# Fitting a nanobody to a Eubacteriales RNA-binding protein

The site on this RNA-binding protein from Eubacteriales poses a mixed chemical problem. Its strands display phenylalanines and other nonpolar side chains, while the neighboring loops are rich in charged and polar groups. A binder has to cover the greasy patch while compensating any charges it takes out of water.

Target sequence: MWDSNDNYDVRDGARGVVRDTCRKGLILALENGQEAFAFFSGLLPGTEVFCTVLKPSNENLRMLVSVDAVLEEDLAA

Starting nanobody (VHH): QVQLQESGGGLVQAGGSLRLSCTTSGFTYSANSISWFRQAPGEEREFVGAIWLLIDLTDYADSVKGRFTISRDNAKNTFYLQMNSLKTEDTAVYYCAKGKYIDIKDNENFYDYWGQGTQVTVSS

Here is the predicted structure of the unmutated complex.
């Protein structure tokens, strides 16, 4: 069974894509289909990133992640 | 269940100061953010500023930067908008607002919960 909140650990890595931008933040779509929020600016929708999970989602919080890296497009092709 | 109520509006001379309050209920503070909007007669609602409680971060519309400051008092479930160096252009009904998550946008349609507003009138 997929973990809800109490088994979720800081350091879980995920790939995601910027779906939308907000003030001081990004809304991301993660590879597992979940949405996340990061306090990070300056990336356009469609940008792929690596993230680390900071807090699981709850009633008032999307899954909170840190943006660790922007994925290279030109060289990785 | 989630409720917001603004207070502290009134009439003030240009160059003066005023502090608005937004009293909240039904939130968990660890996940909350609060935005302030204003609406002048015949205009659309305009973003004023916001605070993210999780990391104690604020942001402001360019038109009010340096003059307005958002703060909070967790013991009273209250957010404040301190308005200094007021101009006649600041005359509006001021609203506090909350969306479902901590996400903050300028677009008023993003927000699910609004107070009833408090009138601020700045006279010359």
């Amino acid at each position: 069974m997929w973990d809800s909140n109490d088994n979720y650990d800081v350091r879980d890595g995920a790939r995601g894509v910027v779906r939308d931008t907000c003030r001081k933040g990004l809304i991301l779509a993660l590879e597992n289909g979940q949405e996340a929020f990061a306090f990070f600016s300056g990336l356009l929708p469609g940008t792929e990133v690596f993230c680390t999970v900071l807090k699981p989602s709850n009633e008032n919080l999307r899954m909170l992640v840190s943006v660790d890296a922007v994925l290279e497009e030109d060289l990785a092709a | 269940q989630v409720q917001l109520q603004e207070s502290g509006g009134g009439l003030v001379q240009a160059g003066g100061s005023l502090r608005l309050s937004c009293t909240t209920s039904g939130f968990t503070y660890s996940a909350n953010s609060i935005s302030w909007f204003r609406q002048a007669p015949g205009e659309e609602r305009e973003f004023v500023g916001a605070i993210w409680l999780l990391i104690d971060l604020t942001d402001y519309a360019d038109s009010v930067k340096g003059r307005f400051t958002i703060s909070r008092d967790n013991a009273k479930n209250t957010f404040y908008l301190q308005m200094n160096s007021l101009k006649t252009e600041d005359t509006a009904v001021y609203y506090c607002a909350k969306g479902k998550y901590i996400d903050i946008k300028d677009n008023e349609n993003f927000y699910d919960y609004w107070g009833q507003g408090t009138q601020v009138t700045v006279s010359s």

All structures here are computed predictions, and every outcome comes from scoring their interfaces rather than from measurement. Numbering runs sequentially along each chain, without an antibody scheme.

Initially, the nanobody's CDR3 lies across the target's Phe37 and Phe39 and reaches Arg23 and Arg62, with CDR2 alongside and CDR1 near the target's Asn60. Each mutant is compared with the baseline, the best design so far.

## Mutant 1

Binder asparagine 32 goes to glutamate, and aspartate 103 to glutamate. Asn32 grazes the target's Asn60, while Asp103 lies against the target's Ile27 and Phe37 and forms a salt bridge with Arg62.

The pair is predicted to strengthen binding and enters the baseline. Glu103 keeps those contacts and adds target Cys22, Glu32 remains marginal, and binder Thr28 loses its hydrogen bond to Asn60. The longer acid at 103 may fit better, but neither mutation is tested alone.

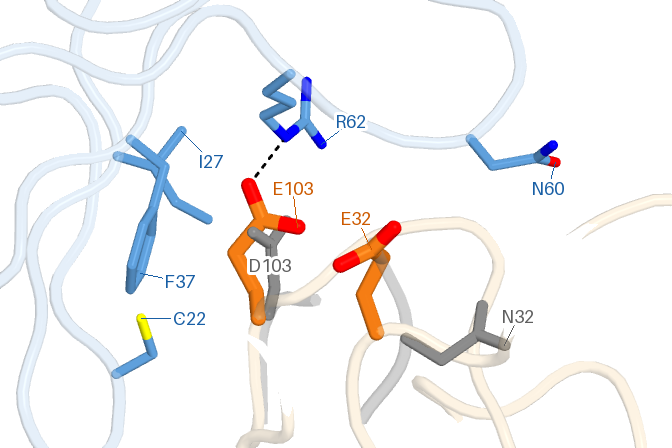
Asparagine 32 and aspartate 103 to glutamate, with old side chains gray, new ones orange, and target Cys22, Ile27, Phe37, Asn60 and Arg62 blue. Here and below, any dashes link polar atoms that lie close in one sampled model; the text counts only contacts that most of the models share.

## Mutant 2

In CDR2, isoleucine 55, which rests on the target's Phe39, changes to alanine.

This is a better predicted binder and becomes the baseline. Ala55 still touches Phe39, and binder Leu57 shifts from target Lys24 onto that ring. A smaller side chain probably lets the loop settle around the phenylalanine.

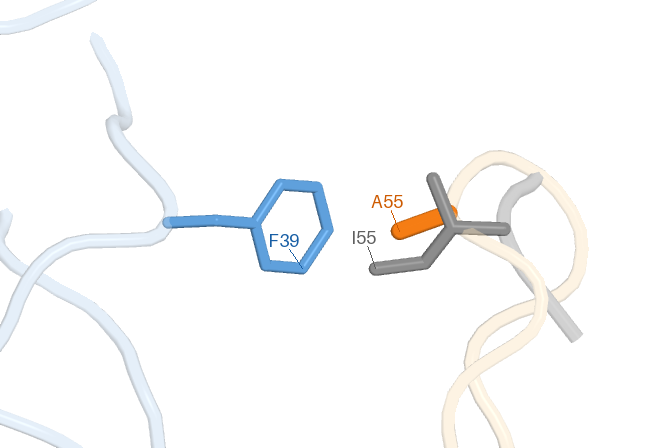
Isoleucine 55 to alanine, beside target Phe39.

## Mutant 3

Binder glutamate 103 to tryptophan replaces the acid that contacts the target's Cys22, Ile27, Phe37 and Arg62.

The mutant is far inferior by the score, and no reliable complex emerges. Tryptophan cannot form the salt bridge and may be too bulky here.

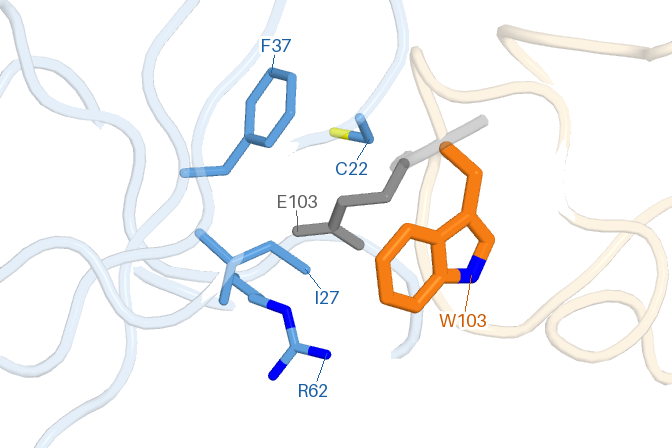
Glutamate 103 to tryptophan, overlaid on the baseline pose with target Cys22, Ile27, Phe37 and Arg62.

## Mutant 4

The same glutamate 103, partner of the target's Arg62, goes to threonine.

Predicted binding weakens sharply, and the nanobody cannot be placed with confidence. Since a small neutral residue fails as well as a large one, the missing charge is a likely common cause.

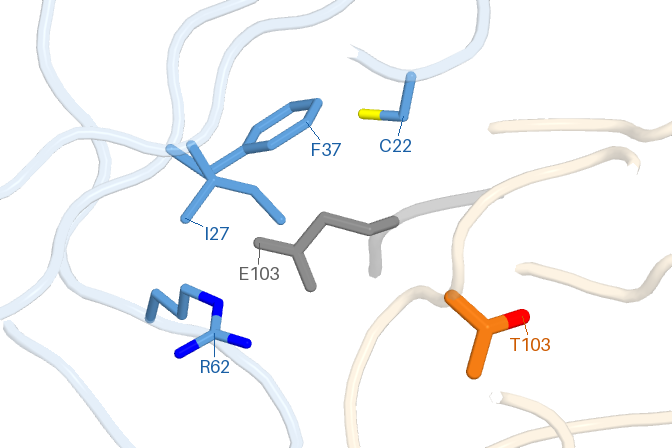
Glutamate 103 to threonine, overlaid on the baseline pose with target Cys22, Ile27, Phe37 and Arg62.

## Mutant 5

Binder tyrosine 29 goes to serine, and tryptophan 52 to leucine. The tyrosine touches the target's Glu59 and Asn60, and the tryptophan spans its Arg23, Lys24 and Phe39.

Together they make a poorer predicted binder. Ser29 has no consistent partner, Leu52 only brushes Phe39, and binder Leu54 leaves target Leu64. Losing either aromatic surface could account for the decline.

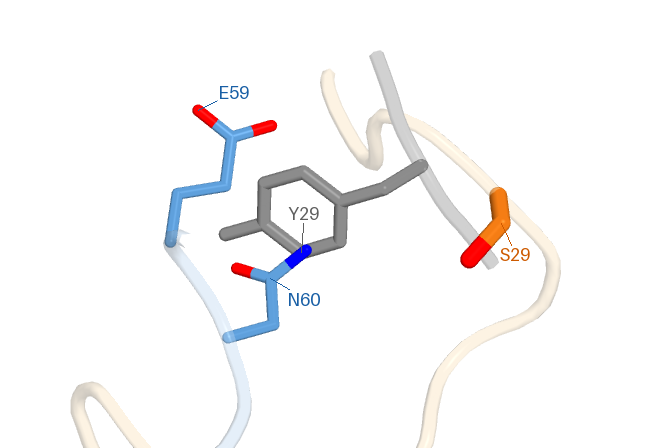
Tyrosine 29 to serine, beside target Glu59 and Asn60.

## Mutant 6

Tryptophan 52 to aspartate puts an acid where the binder's indole meets the target's Arg23, Lys24 and Phe39.

The mutation is predicted to be very harmful, leaving no dependable binding mode. Nearby positive charges apparently cannot make up for the loss of a broad packing surface.

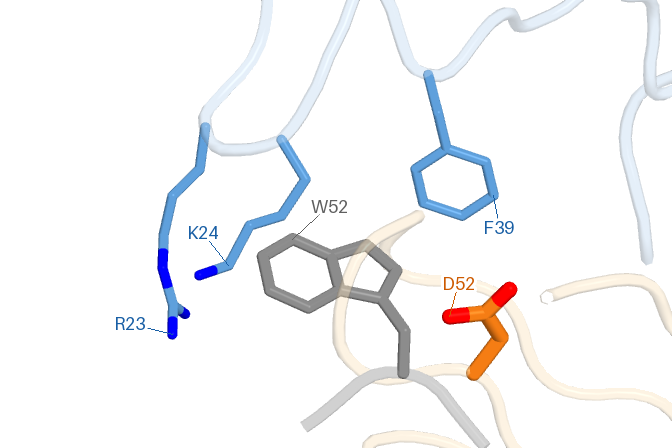
Tryptophan 52 to aspartate, with target Arg23, Lys24 and Phe39.

## Mutant 7

In CDR3, isoleucine 104 goes to valine. The isoleucine leans on the target's Arg23, and their backbones share a hydrogen bond.

Valine is superior by the score and is carried forward. Both interactions persist, and binder Tyr29, Glu32 and Tyr101 gain packing against target Asn58, Asn60 and Glu59, respectively. Trimming one carbon while keeping the beta branch may let the whole nanobody seat more closely.

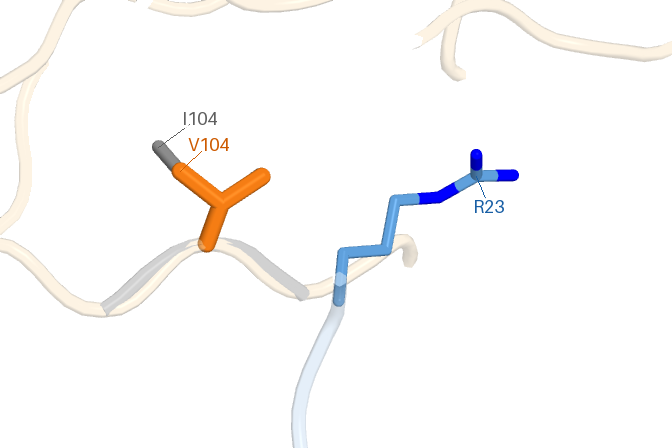
Isoleucine 104 to valine, beside target Arg23.

## Mutant 8

Binder tryptophan 52, lying against the target's Arg23, Lys24 and Phe39, changes to asparagine.

The result is a much poorer predicted binder with no trustworthy pose. A neutral amide fails like the acid, which points to the absent ring as the trouble.

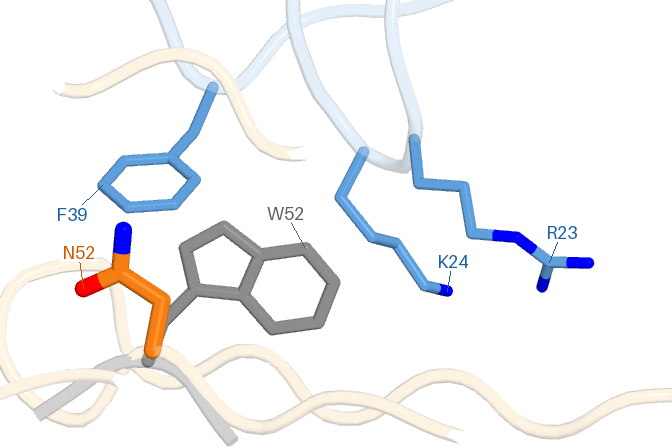
Tryptophan 52 to asparagine, overlaid on the baseline pose with target Arg23, Lys24 and Phe39.

## Mutant 9

Valine 104 to serine alters the binder residue that holds the target's Arg23 through both backbone and side chain.

This is predicted to weaken binding greatly, and the docking becomes uncertain. Serine has the same backbone groups, but probably lacks the nonpolar shape that supports their hydrogen bond.

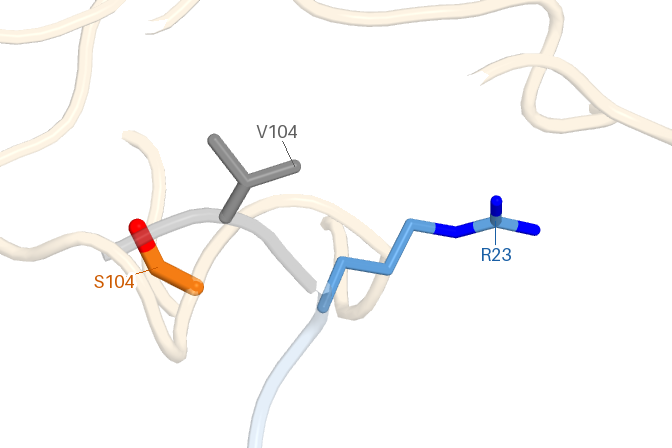
Valine 104 to serine, overlaid on the baseline pose with target Arg23.

## Mutant 10

Binder tyrosine 101 goes to phenylalanine, and glutamate 103 back to aspartate. Tyr101 covers the target loop from Glu59 to Arg62, and Glu103 pairs with Arg62.

By the score, the combination is far inferior, and it yields no convincing complex. The starting design docks with Asp103, which casts suspicion on the lost hydroxyl, but the two effects cannot be separated.

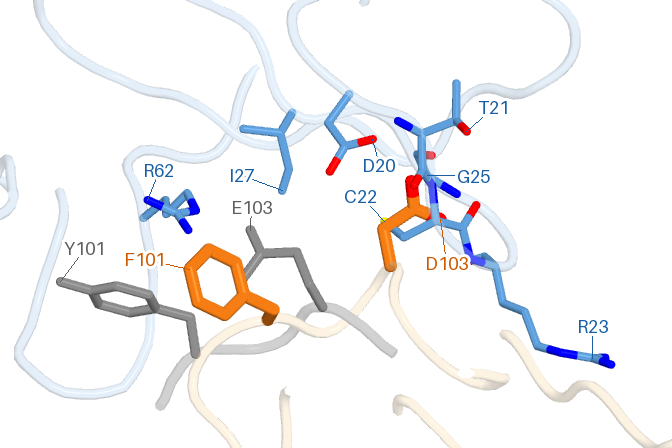
Tyrosine 101 to phenylalanine and glutamate 103 to aspartate, overlaid on the baseline pose near target Cys22, Arg23, Ile27 and Arg62.

## Mutant 11

Tyrosine 101 to serine exchanges the binder's ring along target residues Glu59 to Arg62 for a small polar group.

Predicted binding is much weaker. Ser101 touches only Arg62, hydrogen bonding to its backbone, and binder Tyr29 and Glu32 lose packing on the same target loop. One new hydrogen bond seems a poor exchange for the tyrosine's coverage.

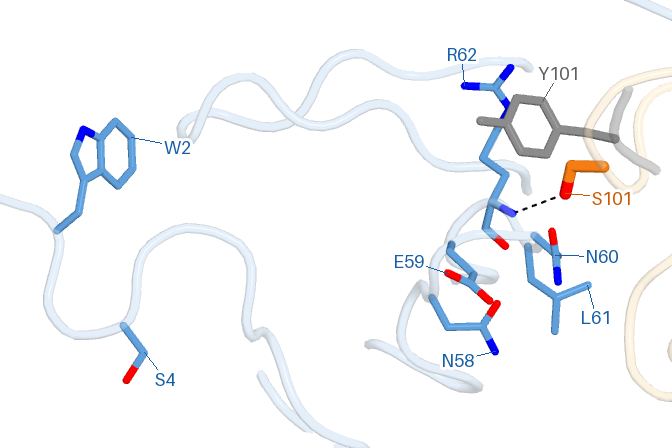
Tyrosine 101 to serine, with target Trp2, Ser4 and Asn58 through Arg62.

## Mutant 12

Binder alanine 55, on the target's Phe39, goes to valine, and tyrosine 101, on the target's Glu59 to Arg62, goes to tryptophan.

The pair is predicted to be harmful. Both positions keep their partners, but binder Tyr29 loses target Asn58 and Glu59, and binder Leu54 loses target Leu61. Extra bulk at either position may push its neighbors away.

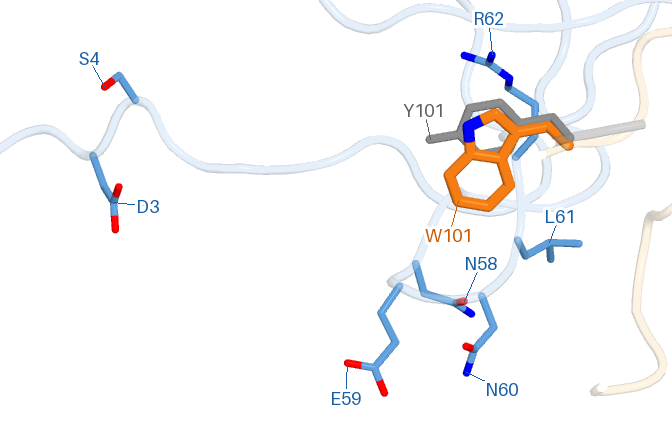
Tyrosine 101 to tryptophan, with target Asp3, Ser4 and Asn58 through Arg62.

## Mutant 13

In CDR3, lysine 100 changes to aspartate. The lysine makes only glancing contact with the target's Glu59 and Asn60.

This mutant is a far poorer predicted binder and finds no secure placement. Such light contacts do not explain the loss, though repulsion from Glu59 or a change in CDR3 shape might.

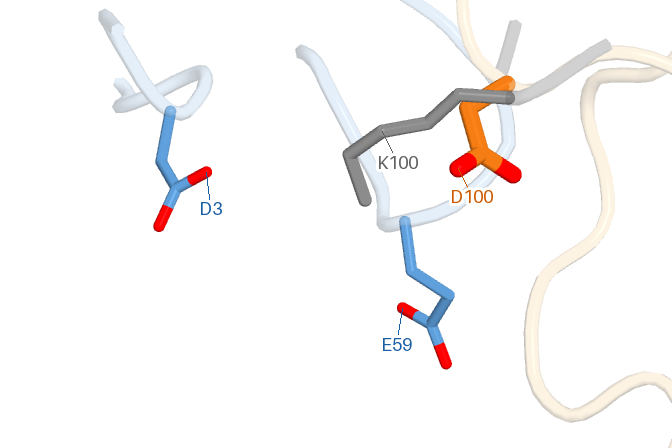
Lysine 100 to aspartate, overlaid on the baseline pose with target Asp3 and Glu59.

## Mutant 14

Binder aspartate 59 goes to lysine, and lysine 98 to serine. Asp59 forms a salt bridge with the target's Arg23 and touches its Lys24, while Lys98 skims target Asn60.

The mutations are predicted to weaken binding severely, with no reliable pose remaining. A lysine facing two basic residues is plausibly repelled, although losing Lys98 may also matter.

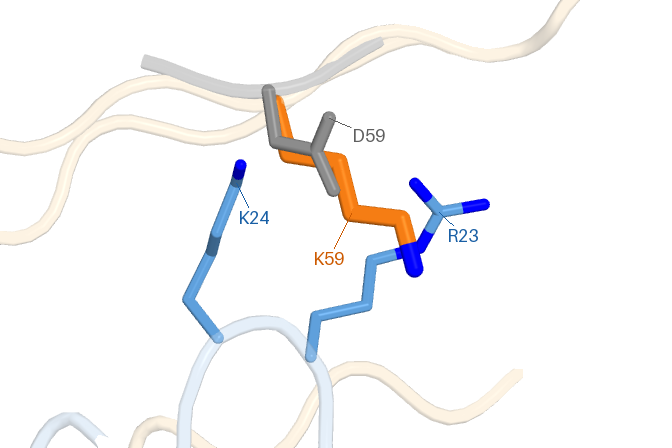
Aspartate 59 to lysine, overlaid on the baseline pose with target Arg23 and Lys24.

## Mutant 15

Binder aspartate 59, paired with target Arg23, goes to tyrosine, and tyrosine 101, along target Glu59 to Arg62, goes to tryptophan.

This design is greatly inferior by the score, and its orientation is unresolved. Mutant 12 still docks with Trp101, so the lost salt bridge is a reasonable suspect, though it is not isolated.

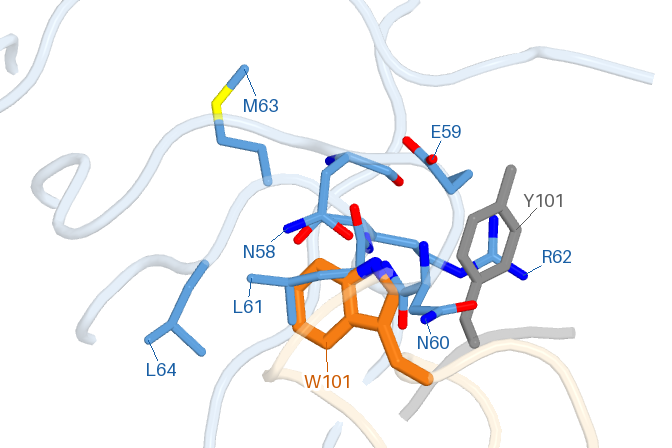
Tyrosine 101 to tryptophan, overlaid on the baseline pose with target Asn58 through Leu64.

## Mutant 16

Binder valine 104, which sits against the target's Arg23, changes to leucine.

The swap is predicted to be highly harmful, and no credible complex forms. Isoleucine is the same size and does dock, so branching at the beta carbon probably matters, perhaps by keeping the backbone extended for its hydrogen bond.

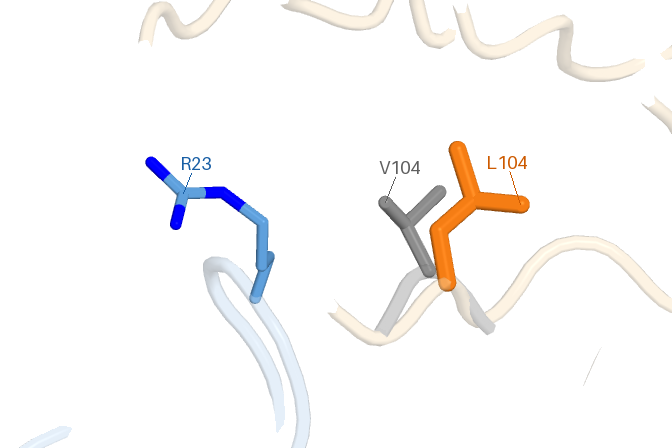
Valine 104 to leucine, beside target Arg23.

## Mutant 17

In CDR3, isoleucine 102 goes to alanine. The isoleucine contacts the target's Phe37, Phe39 and Leu61 and shares a backbone hydrogen bond with its Asn60.

The mutation is predicted to be essentially harmless, and the baseline stays as it is. Ala102 retains only Phe37, while binder Glu32 picks up Leu61, which may partly compensate.

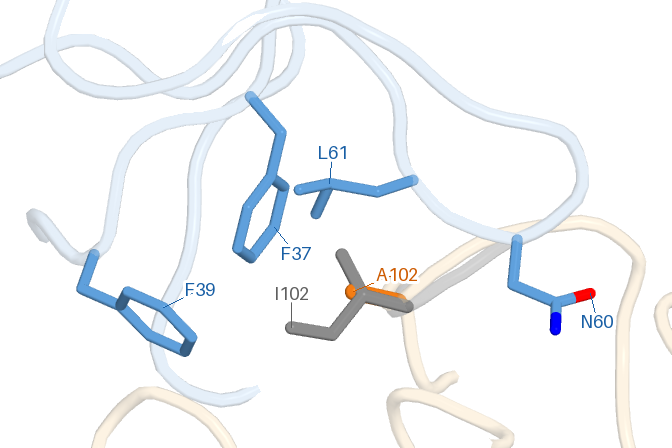
Isoleucine 102 to alanine, with target Phe37, Phe39, Asn60 and Leu61.

## Mutant 18

Binder lysine 105, which forms a salt bridge with the target's Asp20 and touches its Cys22, goes to serine.

Predicted binding weakens. Ser105 makes no lasting contact, and binder Tyr101 slips off target Glu59. The missing charge pair is the likeliest reason.

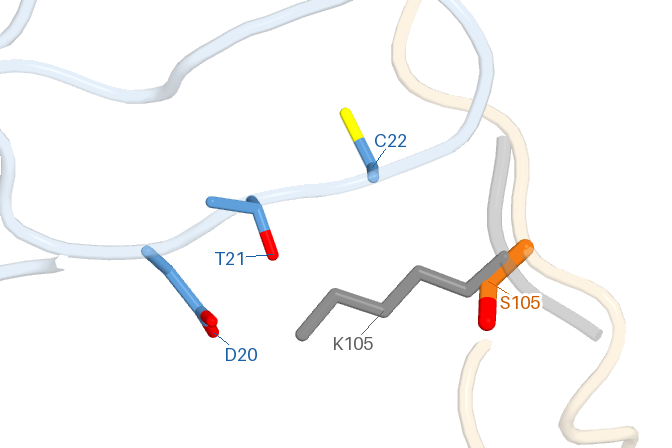
Lysine 105 to serine, with target Asp20, Thr21 and Cys22.

## The best design and what the target favors

Mutant 7 ranks highest, carrying Glu32, Ala55, Glu103 and Val104. It is far superior to the start by the score, and its interface is predicted with moderate confidence.

Final sequence: QVQLQESGGGLVQAGGSLRLSCTTSGFTYSAESISWFRQAPGEEREFVGAIWLLADLTDYADSVKGRFTISRDNAKNTFYLQMNSLKTEDTAVYYCAKGKYIEVKDNENFYDYWGQGTQVTVSS

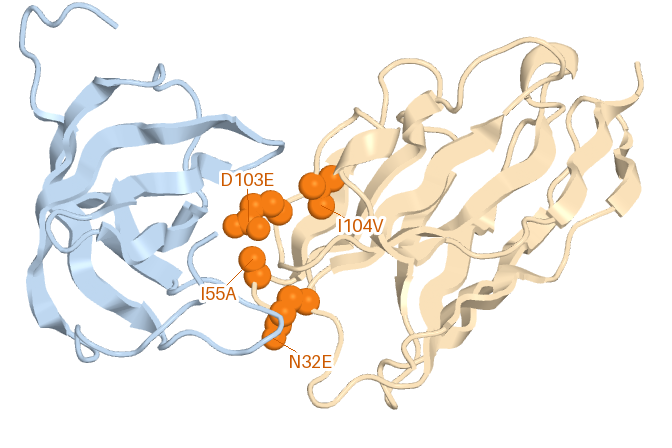
The final complex, with the target pale blue, the binder pale orange, and side chains that differ from the start as orange spheres.

The predictions favor a binder that answers the target's charges. Its Glu103 pairs with target Arg62, its Asp59 and Asp106 with target Arg23, and its Lys105 with target Asp20. Single mutations support the roles of 103 and 105, whereas Asp59 changes only in double mutants and Asp106 is untested.

They also favor two aromatic residues on the binder: Trp52 across the target's Arg23, Lys24 and Phe39, and Tyr101 along its Glu59 to Arg62 loop. Binder position 104 calls for a nonpolar, beta-branched side chain, preferably valine. Bulk is less important at two other positions facing the target's phenylalanines, since alanine is preferred at 55 and tolerated at 102.

The changes to avoid in the binder, by these predictions, are neutral residues at 103, small polar ones at 52 or 101, serine or leucine at 104, serine at 105, and an acid in place of Lys100.